Side-chain replacements in a nanobody against a Streptomyces LexA family protein

The target, a LexA family protein from Streptomyces (possibly one domain of it): MVRSKHDYLTANQQQLLRGIRQWIAEHGEAPTVKELTECGPLNSQSSVHYQLRELEAKGAIVRERYTARGIRLR

The starting nanobody: QVQLVESGGGLVQAGGSLRLSCAASRRISSLHSMAWFRQAPGKEREFVAKIMIAMAYTTYGDSVKGRFTISRDKGKNTVYLQMDSLKPEDTAVYYCAAREKPSHGTGPEYFDYWGQGTQVTVSS

The two are predicted to dock like this:
Amino acid sequence: MVRSKHDYLTANQQQLLRGIRQWIAEHGEAPTVKELTECGPLNSQSSVHYQLRELEAKGAIVRERYTARGIRLR
Amino acid sequence: QVQLVESGGGLVQAGGSLRLSCAASRRISSLHSMAWFRQAPGKEREFVAKIMIAMAYTTYGDSVKGRFTISRDKGKNTVYLQMDSLKPEDTAVYYCAAREKPSHGTGPEYFDYWGQGTQVTVSS
């Protein structure tokens, strides 16, 4: 089961991760949860929080606590 | 305050491909989203595809999913609609639309700016 670094992520999780990467490339800093909600496919902050938690649990990101722009890509 | 100009329409045989362009009068990074709609004679304007510009998130109408691809230009003023595996049912006037403020809506009422449209005709 080793076909790509991220094949263990759902399609939605891969899309969210790509969106985060694109945001950082264009803005030089991580997006906030509010920005992810406004600019991505998930339309509630609770859904975005859930998917970020899943990405972190799966090792795709790290989140600095108490920091609005604390998402870091692995 | 944003003008949108579509181009790339024309006549194409079923099974063929066509690429539409929508040029905006300012950088698309200042917009939240851009979309394509289409309207066949006697029918309501139908959502085709949307891109949320900042994260390049794309959404498609069910009838075009898997056949059409919306994308944005690295040059930052243009979005594209690549249309593959075209069918006679895809015949319509295609409109580009844009919105400045955040929204997840896909209905025409959610878009502030519209182009004049470009005709796509798919013959059997």

Numbering is sequential along each chain, with no antibody scheme. The target's site comprises helical residues Gln15, Gly19, Gln22, Trp23, Glu26, Thr37, Glu38 and Cys39, plus the loop from Gly40 to Asn43. The nanobody meets it through CDR1 (His32), CDR2 (positions 52 to 58), CDR3 (Pro102 and His104) and framework Arg72. All structures and outcomes here are computed, not measured.

1. With glutamine in place of Ala54 and isoleucine in place of Pro102, the design is predicted to underperform the starting nanobody. Ala54 lies against the target's Trp23 and Cys39, and Pro102 against its Glu38. The variant has no reliable pose, so crowding at 54 and a loosened CDR3 are only possible explanations.

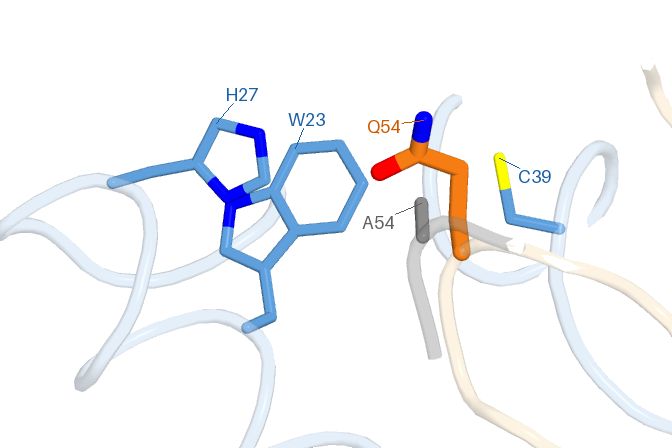
Glutamine at binder position 54 near target Trp23 and Cys39, with the old side chain gray, the new one orange and the target's residues blue. Each close-up shows one of several predicted models, with close polar atoms joined by dashes; some don't hold up in repeat predictions, and the text doesn't count them.

2. Phenylalanine in place of His32, threonine in place of Tyr57 and asparagine in place of Pro102 bring a large loss in predicted affinity. His32 hydrogen-bonds to the target's Glu38 backbone, which a phenylalanine side chain cannot do. Tyr57 covers target Gln15, Gly40 and Pro41, but without a dependable model the effects cannot be separated.

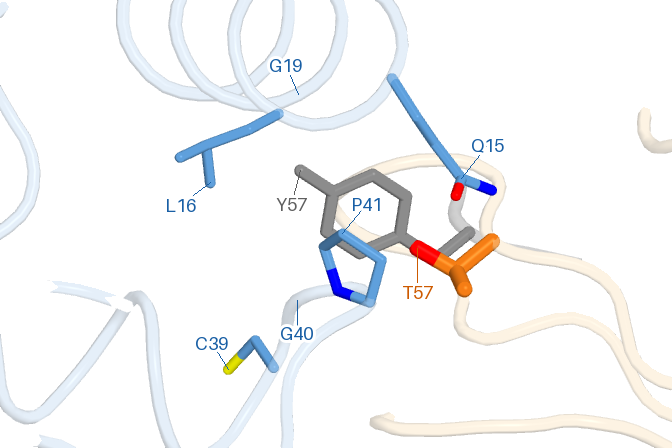
Threonine replacing binder Tyr57, beside target Gln15, Gly40 and Pro41.

3. Predicted binding with tyrosine in place of Ala54 and leucine in place of both Thr58 and Pro102 worsens sharply. Thr58 only grazes the target's Gln15, so there is little contact to lose there. An aromatic ring may not fit where alanine's methyl meets target Trp23, though the new arrangement is unresolved.

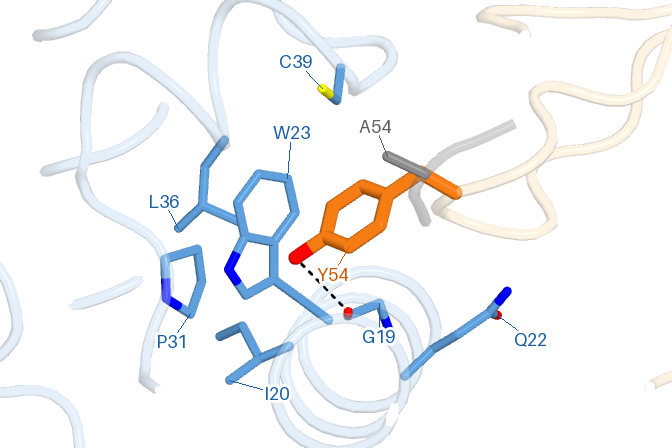
Tyrosine replacing binder Ala54, among target Gln22, Trp23 and Cys39.

4. Under glycine in place of Ala54 and arginine in place of Pro102, the modelled affinity moves downward. Arginine might seem a natural partner for the target's Glu38, but no convincing pose emerges. Losing alanine's methyl and proline's ring could cost both packing and loop rigidity.

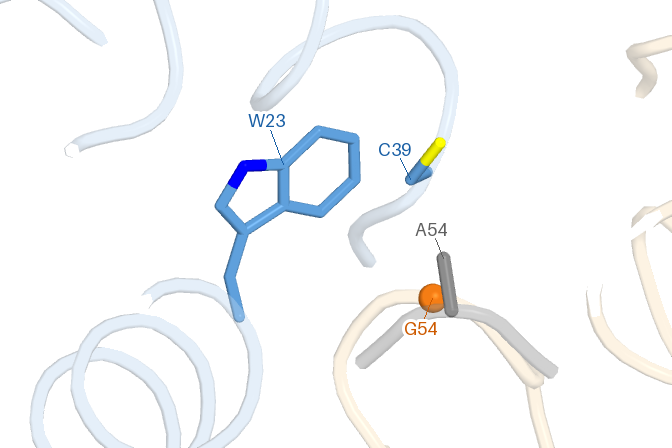
Glycine replacing binder Ala54, opposite target Trp23 and Cys39.

5. Introducing tryptophan in place of His32, lysine in place of Ala54 and tyrosine in place of His104 greatly decreases predicted affinity. His104 hydrogen-bonds to the backbone of target Thr37 and Gly40, and tyrosine cannot present polar atoms in the same positions. All three side chains grow, and the binder's placement becomes uncertain.

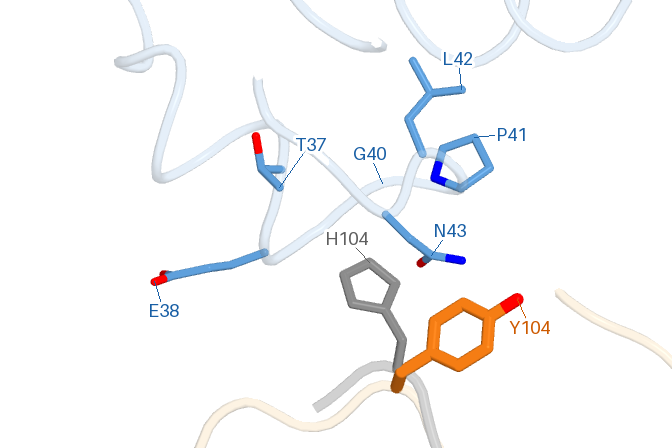
Tyrosine replacing binder His104, along target Thr37 to Asn43.

6. With phenylalanine in place of Met55, tryptophan in place of Tyr57 and alanine in place of Pro102, predicted binding falls. Flexible Met55 fits against the target's Gly19, Leu36 and Cys39. Stiff, larger rings may suit this surface less well, but there is no trustworthy pose to check, and the proline is gone too.

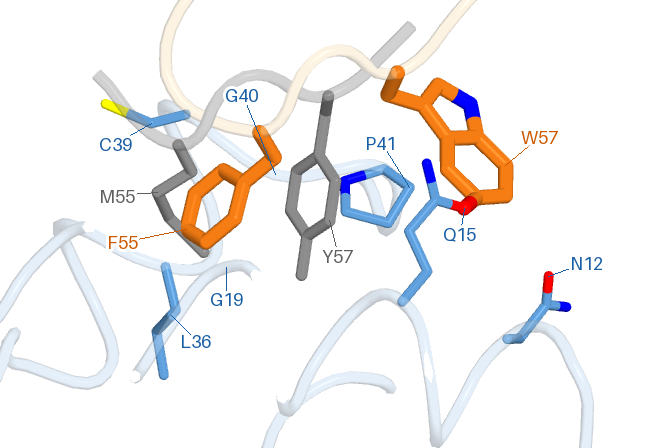
Phenylalanine at binder position 55 and tryptophan at 57, near target Gln15, Gly19 and Cys39.

7. With serine in place of Ala54 and isoleucine in place of Tyr57, the design is predicted to outperform the starting nanobody by a wide margin. Ser54 still touches target Trp23 and Cys39, and Ile57 keeps tyrosine's partners. Binder Met55 gains contact with target Pro31, while binder His104 loses its bond to target Gly40. These shifts hardly explain so large a gain, though a more compact residue at 57 may let CDR2 settle better. Both replacements carry forward.

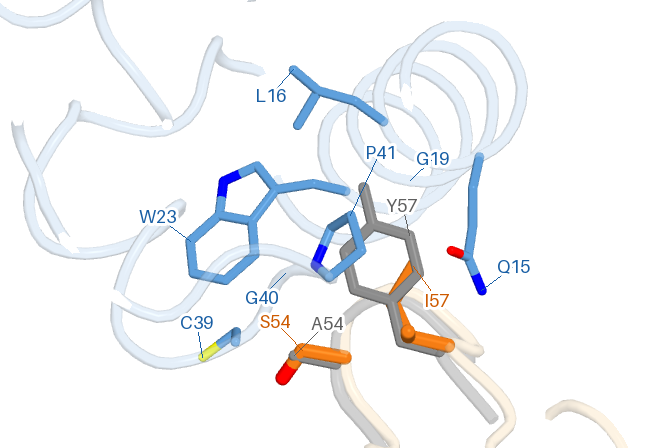
Isoleucine at binder position 57 and serine at 54, with target Gln15, Trp23, Cys39 and Pro41.

8. Alanine in place of Ser54 and tryptophan in place of Met55 give a large loss in computed affinity against the best design so far. Met55 is by now surrounded by target Gly19, Trp23, Pro31, Leu36 and Cys39. No reliable pose remains. Since alanine fits in the starting complex, the bulky indole is the likelier cause.

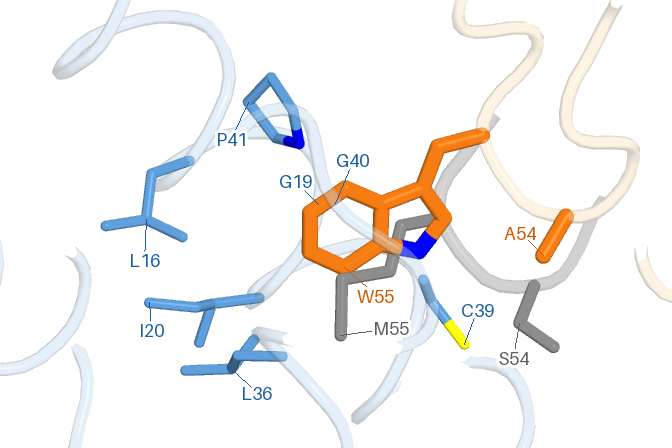
Tryptophan at binder position 55 and alanine at 54, near target Gly19, Leu36 and Cys39.

9. Predicted binding with lysine in place of Ile57, serine in place of Pro102 and aspartate in place of His104 worsens greatly. Lysine brings charge to an uncharged patch, and aspartate normally cannot donate a hydrogen bond to a backbone carbonyl such as target Thr37's. Either could matter, as could the missing proline, but the pose is too uncertain to say.

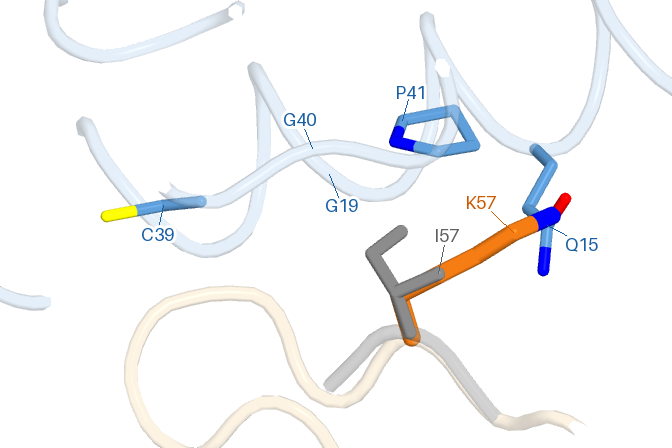
Lysine replacing binder Ile57, laid onto the earlier pose near target Gln15, Gly40 and Pro41.

10. Under asparagine in place of His32, tryptophan in place of Met52 and alanine in place of Ser54, predicted affinity moves upward. Asn32 preserves the bond to the target's Glu38 backbone, and Ala54 keeps serine's contacts. Where Met52 touches only target Gly40, Trp52 spreads across Cys39, Gly40 and Pro41, plausibly because glycine leaves room for a flat ring. Binder Thr58 gains side-chain and backbone hydrogen bonds to target Gln15, and the salt bridge to target Glu26 passes from binder Arg72 to Lys74. The three replacements carry forward together.

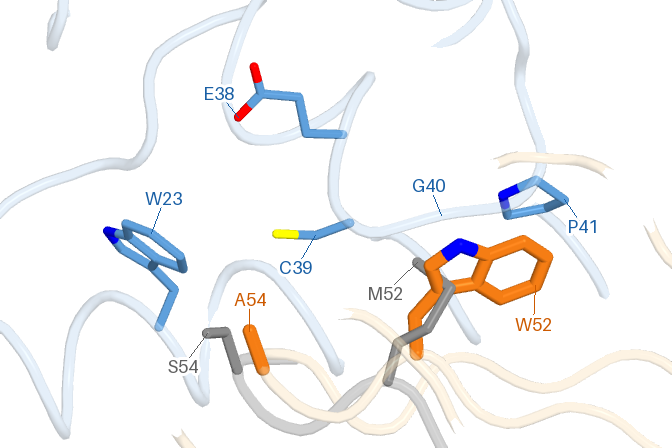
Alanine at binder position 54 and tryptophan at 52, against target Trp23 and Cys39 to Pro41.

11. Introducing threonine in place of Met55 and serine in place of both Ala56 and Ile57 increases predicted affinity over the best design so far. Thr55 retains contact with target Gly19 and Cys39 and adds a hydrogen bond to the Cys39 backbone. Ser56 bonds to target Gln22, which alanine only brushes, as do the backbones of binder Ile53 and Ala54. Ser57 touches just target Gln15, and binder Lys74 loses its salt bridge. Small polar residues seem to let CDR2 trade packing for hydrogen bonds. All three carry forward.

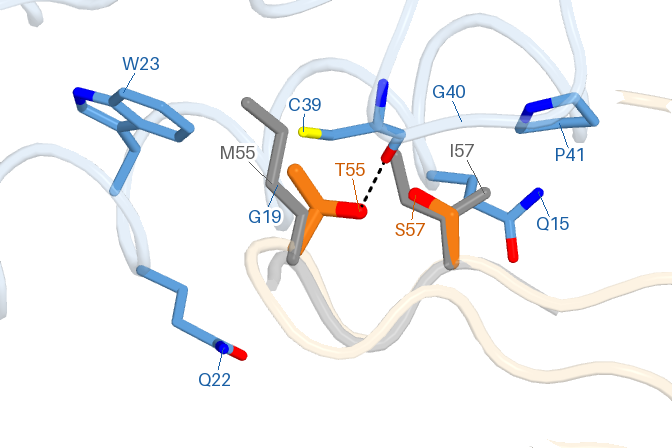
Threonine at binder position 55 and serine at 57, near target Gln15, Gly19, Gln22 and Cys39.

12. With arginine in place of Ala54 and tyrosine in place of Pro102, predicted binding falls steeply. Ala54 now combines a backbone bond to target Gln22 with packing against Trp23 and Cys39. A long, charged side chain could disturb both, though the variant yields no dependable structure and also alters CDR3.

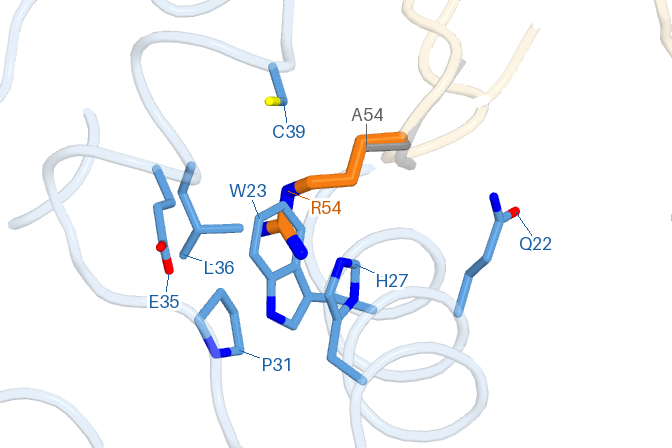
Arginine replacing binder Ala54, overlaid on the earlier pose near target Gln22, Trp23 and Cys39.

13. With glycine in place of Thr55, asparagine in place of Pro102 and phenylalanine in place of His104, the design is predicted to underperform the best design so far badly. His104 here bonds to the backbone of target Thr37, Gly40 and Leu42. Phenylalanine lacks its ring nitrogens and glycine lacks threonine's hydroxyl, which may explain why no clear pose forms.

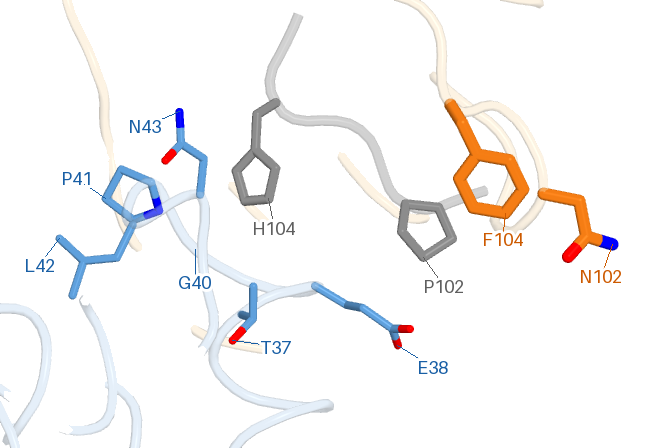
Phenylalanine at binder position 104 and asparagine at 102, laid onto the earlier pose beside target Thr37 to Asn43.

14. Tyrosine in place of Trp52, glutamate in place of Thr55 and serine in place of Thr58 produce a large loss in predicted affinity. The replacements at 52 and 58 are fairly conservative, whereas glutamate puts charge where threonine nestles against target Gly19 and Cys39. That makes it a suspect, although no firm pose supports this.

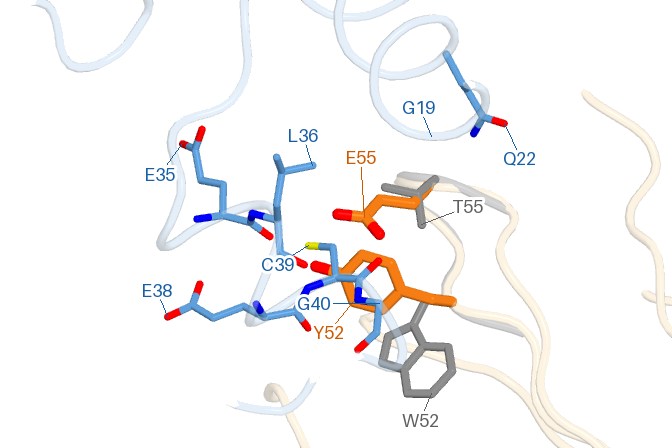
Tyrosine at binder position 52 and glutamate at 55, overlaid on the earlier pose near target Gly19, Cys39 and Gly40.

15. Predicted binding with glutamine in place of Trp52, asparagine in place of Thr58 and glycine in place of Pro102 worsens greatly. The broad ring over target Cys39 to Pro41 is gone, along with the hydroxyl bonding to target Gln15 and the proline's stiffness. The variant cannot be placed reliably, and any of these could contribute.

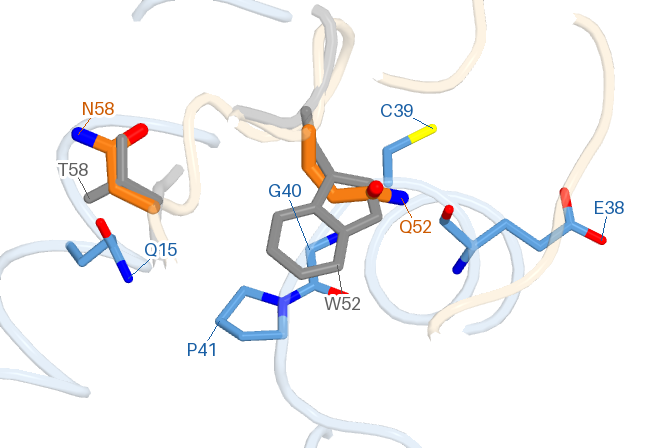
Glutamine at binder position 52 and asparagine at 58, laid onto the earlier pose near target Gln15 and Cys39 to Pro41.

16. Under histidine in place of Asn32, valine in place of Ile53 and asparagine in place of Thr55, modelled affinity moves far downward. Histidine bonds to target Glu38 in earlier designs, and Ile53 reaches target Gln22 through its backbone. Asparagine may therefore be a poor match for threonine's branched shape, but with no credible pose this remains a guess.

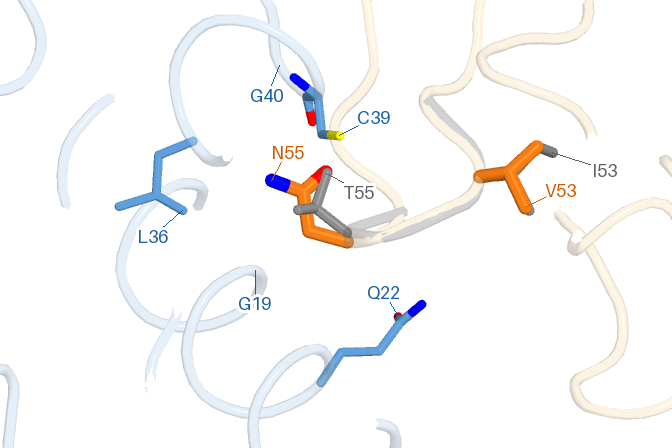
Asparagine at binder position 55 and valine at 53, overlaid on the earlier pose near target Gly19, Gln22 and Cys39.

The best overall is design 11, which has a confidently modelled interface and is predicted to bind far better than the start. It differs by Asn32, Trp52, Thr55, Ser56 and Ser57.

Its sequence: QVQLVESGGGLVQAGGSLRLSCAASRRISSLNSMAWFRQAPGKEREFVAKIWIATSSTTYGDSVKGRFTISRDKGKNTVYLQMDSLKPEDTAVYYCAAREKPSHGTGPEYFDYWGQGTQVTVSS

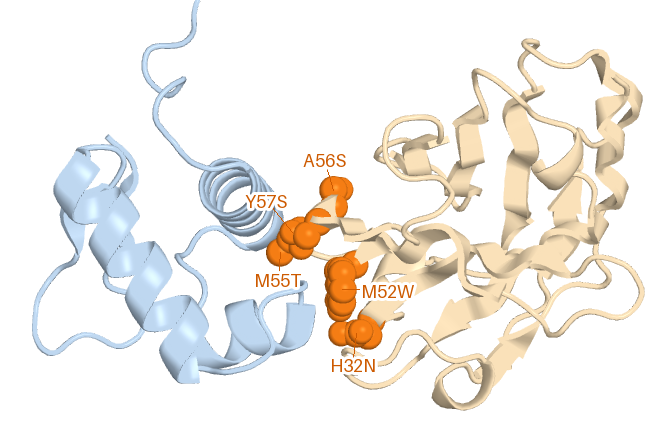
The final complex, with the target pale blue, the binder pale orange and side chains that differ from the start as orange spheres.

The predictions favor a compact CDR2 rich in hydrogen bonds. That means tryptophan at 52 over target Cys39 to Pro41, alanine or serine at 54 against target Trp23, and threonine at 55 bonding to the target's Cys39 backbone. Serine at 56 engages target Gln22, while serine at 57 and threonine at 58 meet target Gln15. Outside CDR2, they favor asparagine or histidine at 32 and proline at 102 for target Glu38, and histidine at 104 for the backbone of target Thr37, Gly40 and Leu42. A salt bridge to target Glu26 appears dispensable.

They disfavor bulky or charged residues at 54, aromatic or acidic ones at 55, and any replacement tried at 102 or 104. Every design changes several positions at once, so these preferences are inferred from combinations.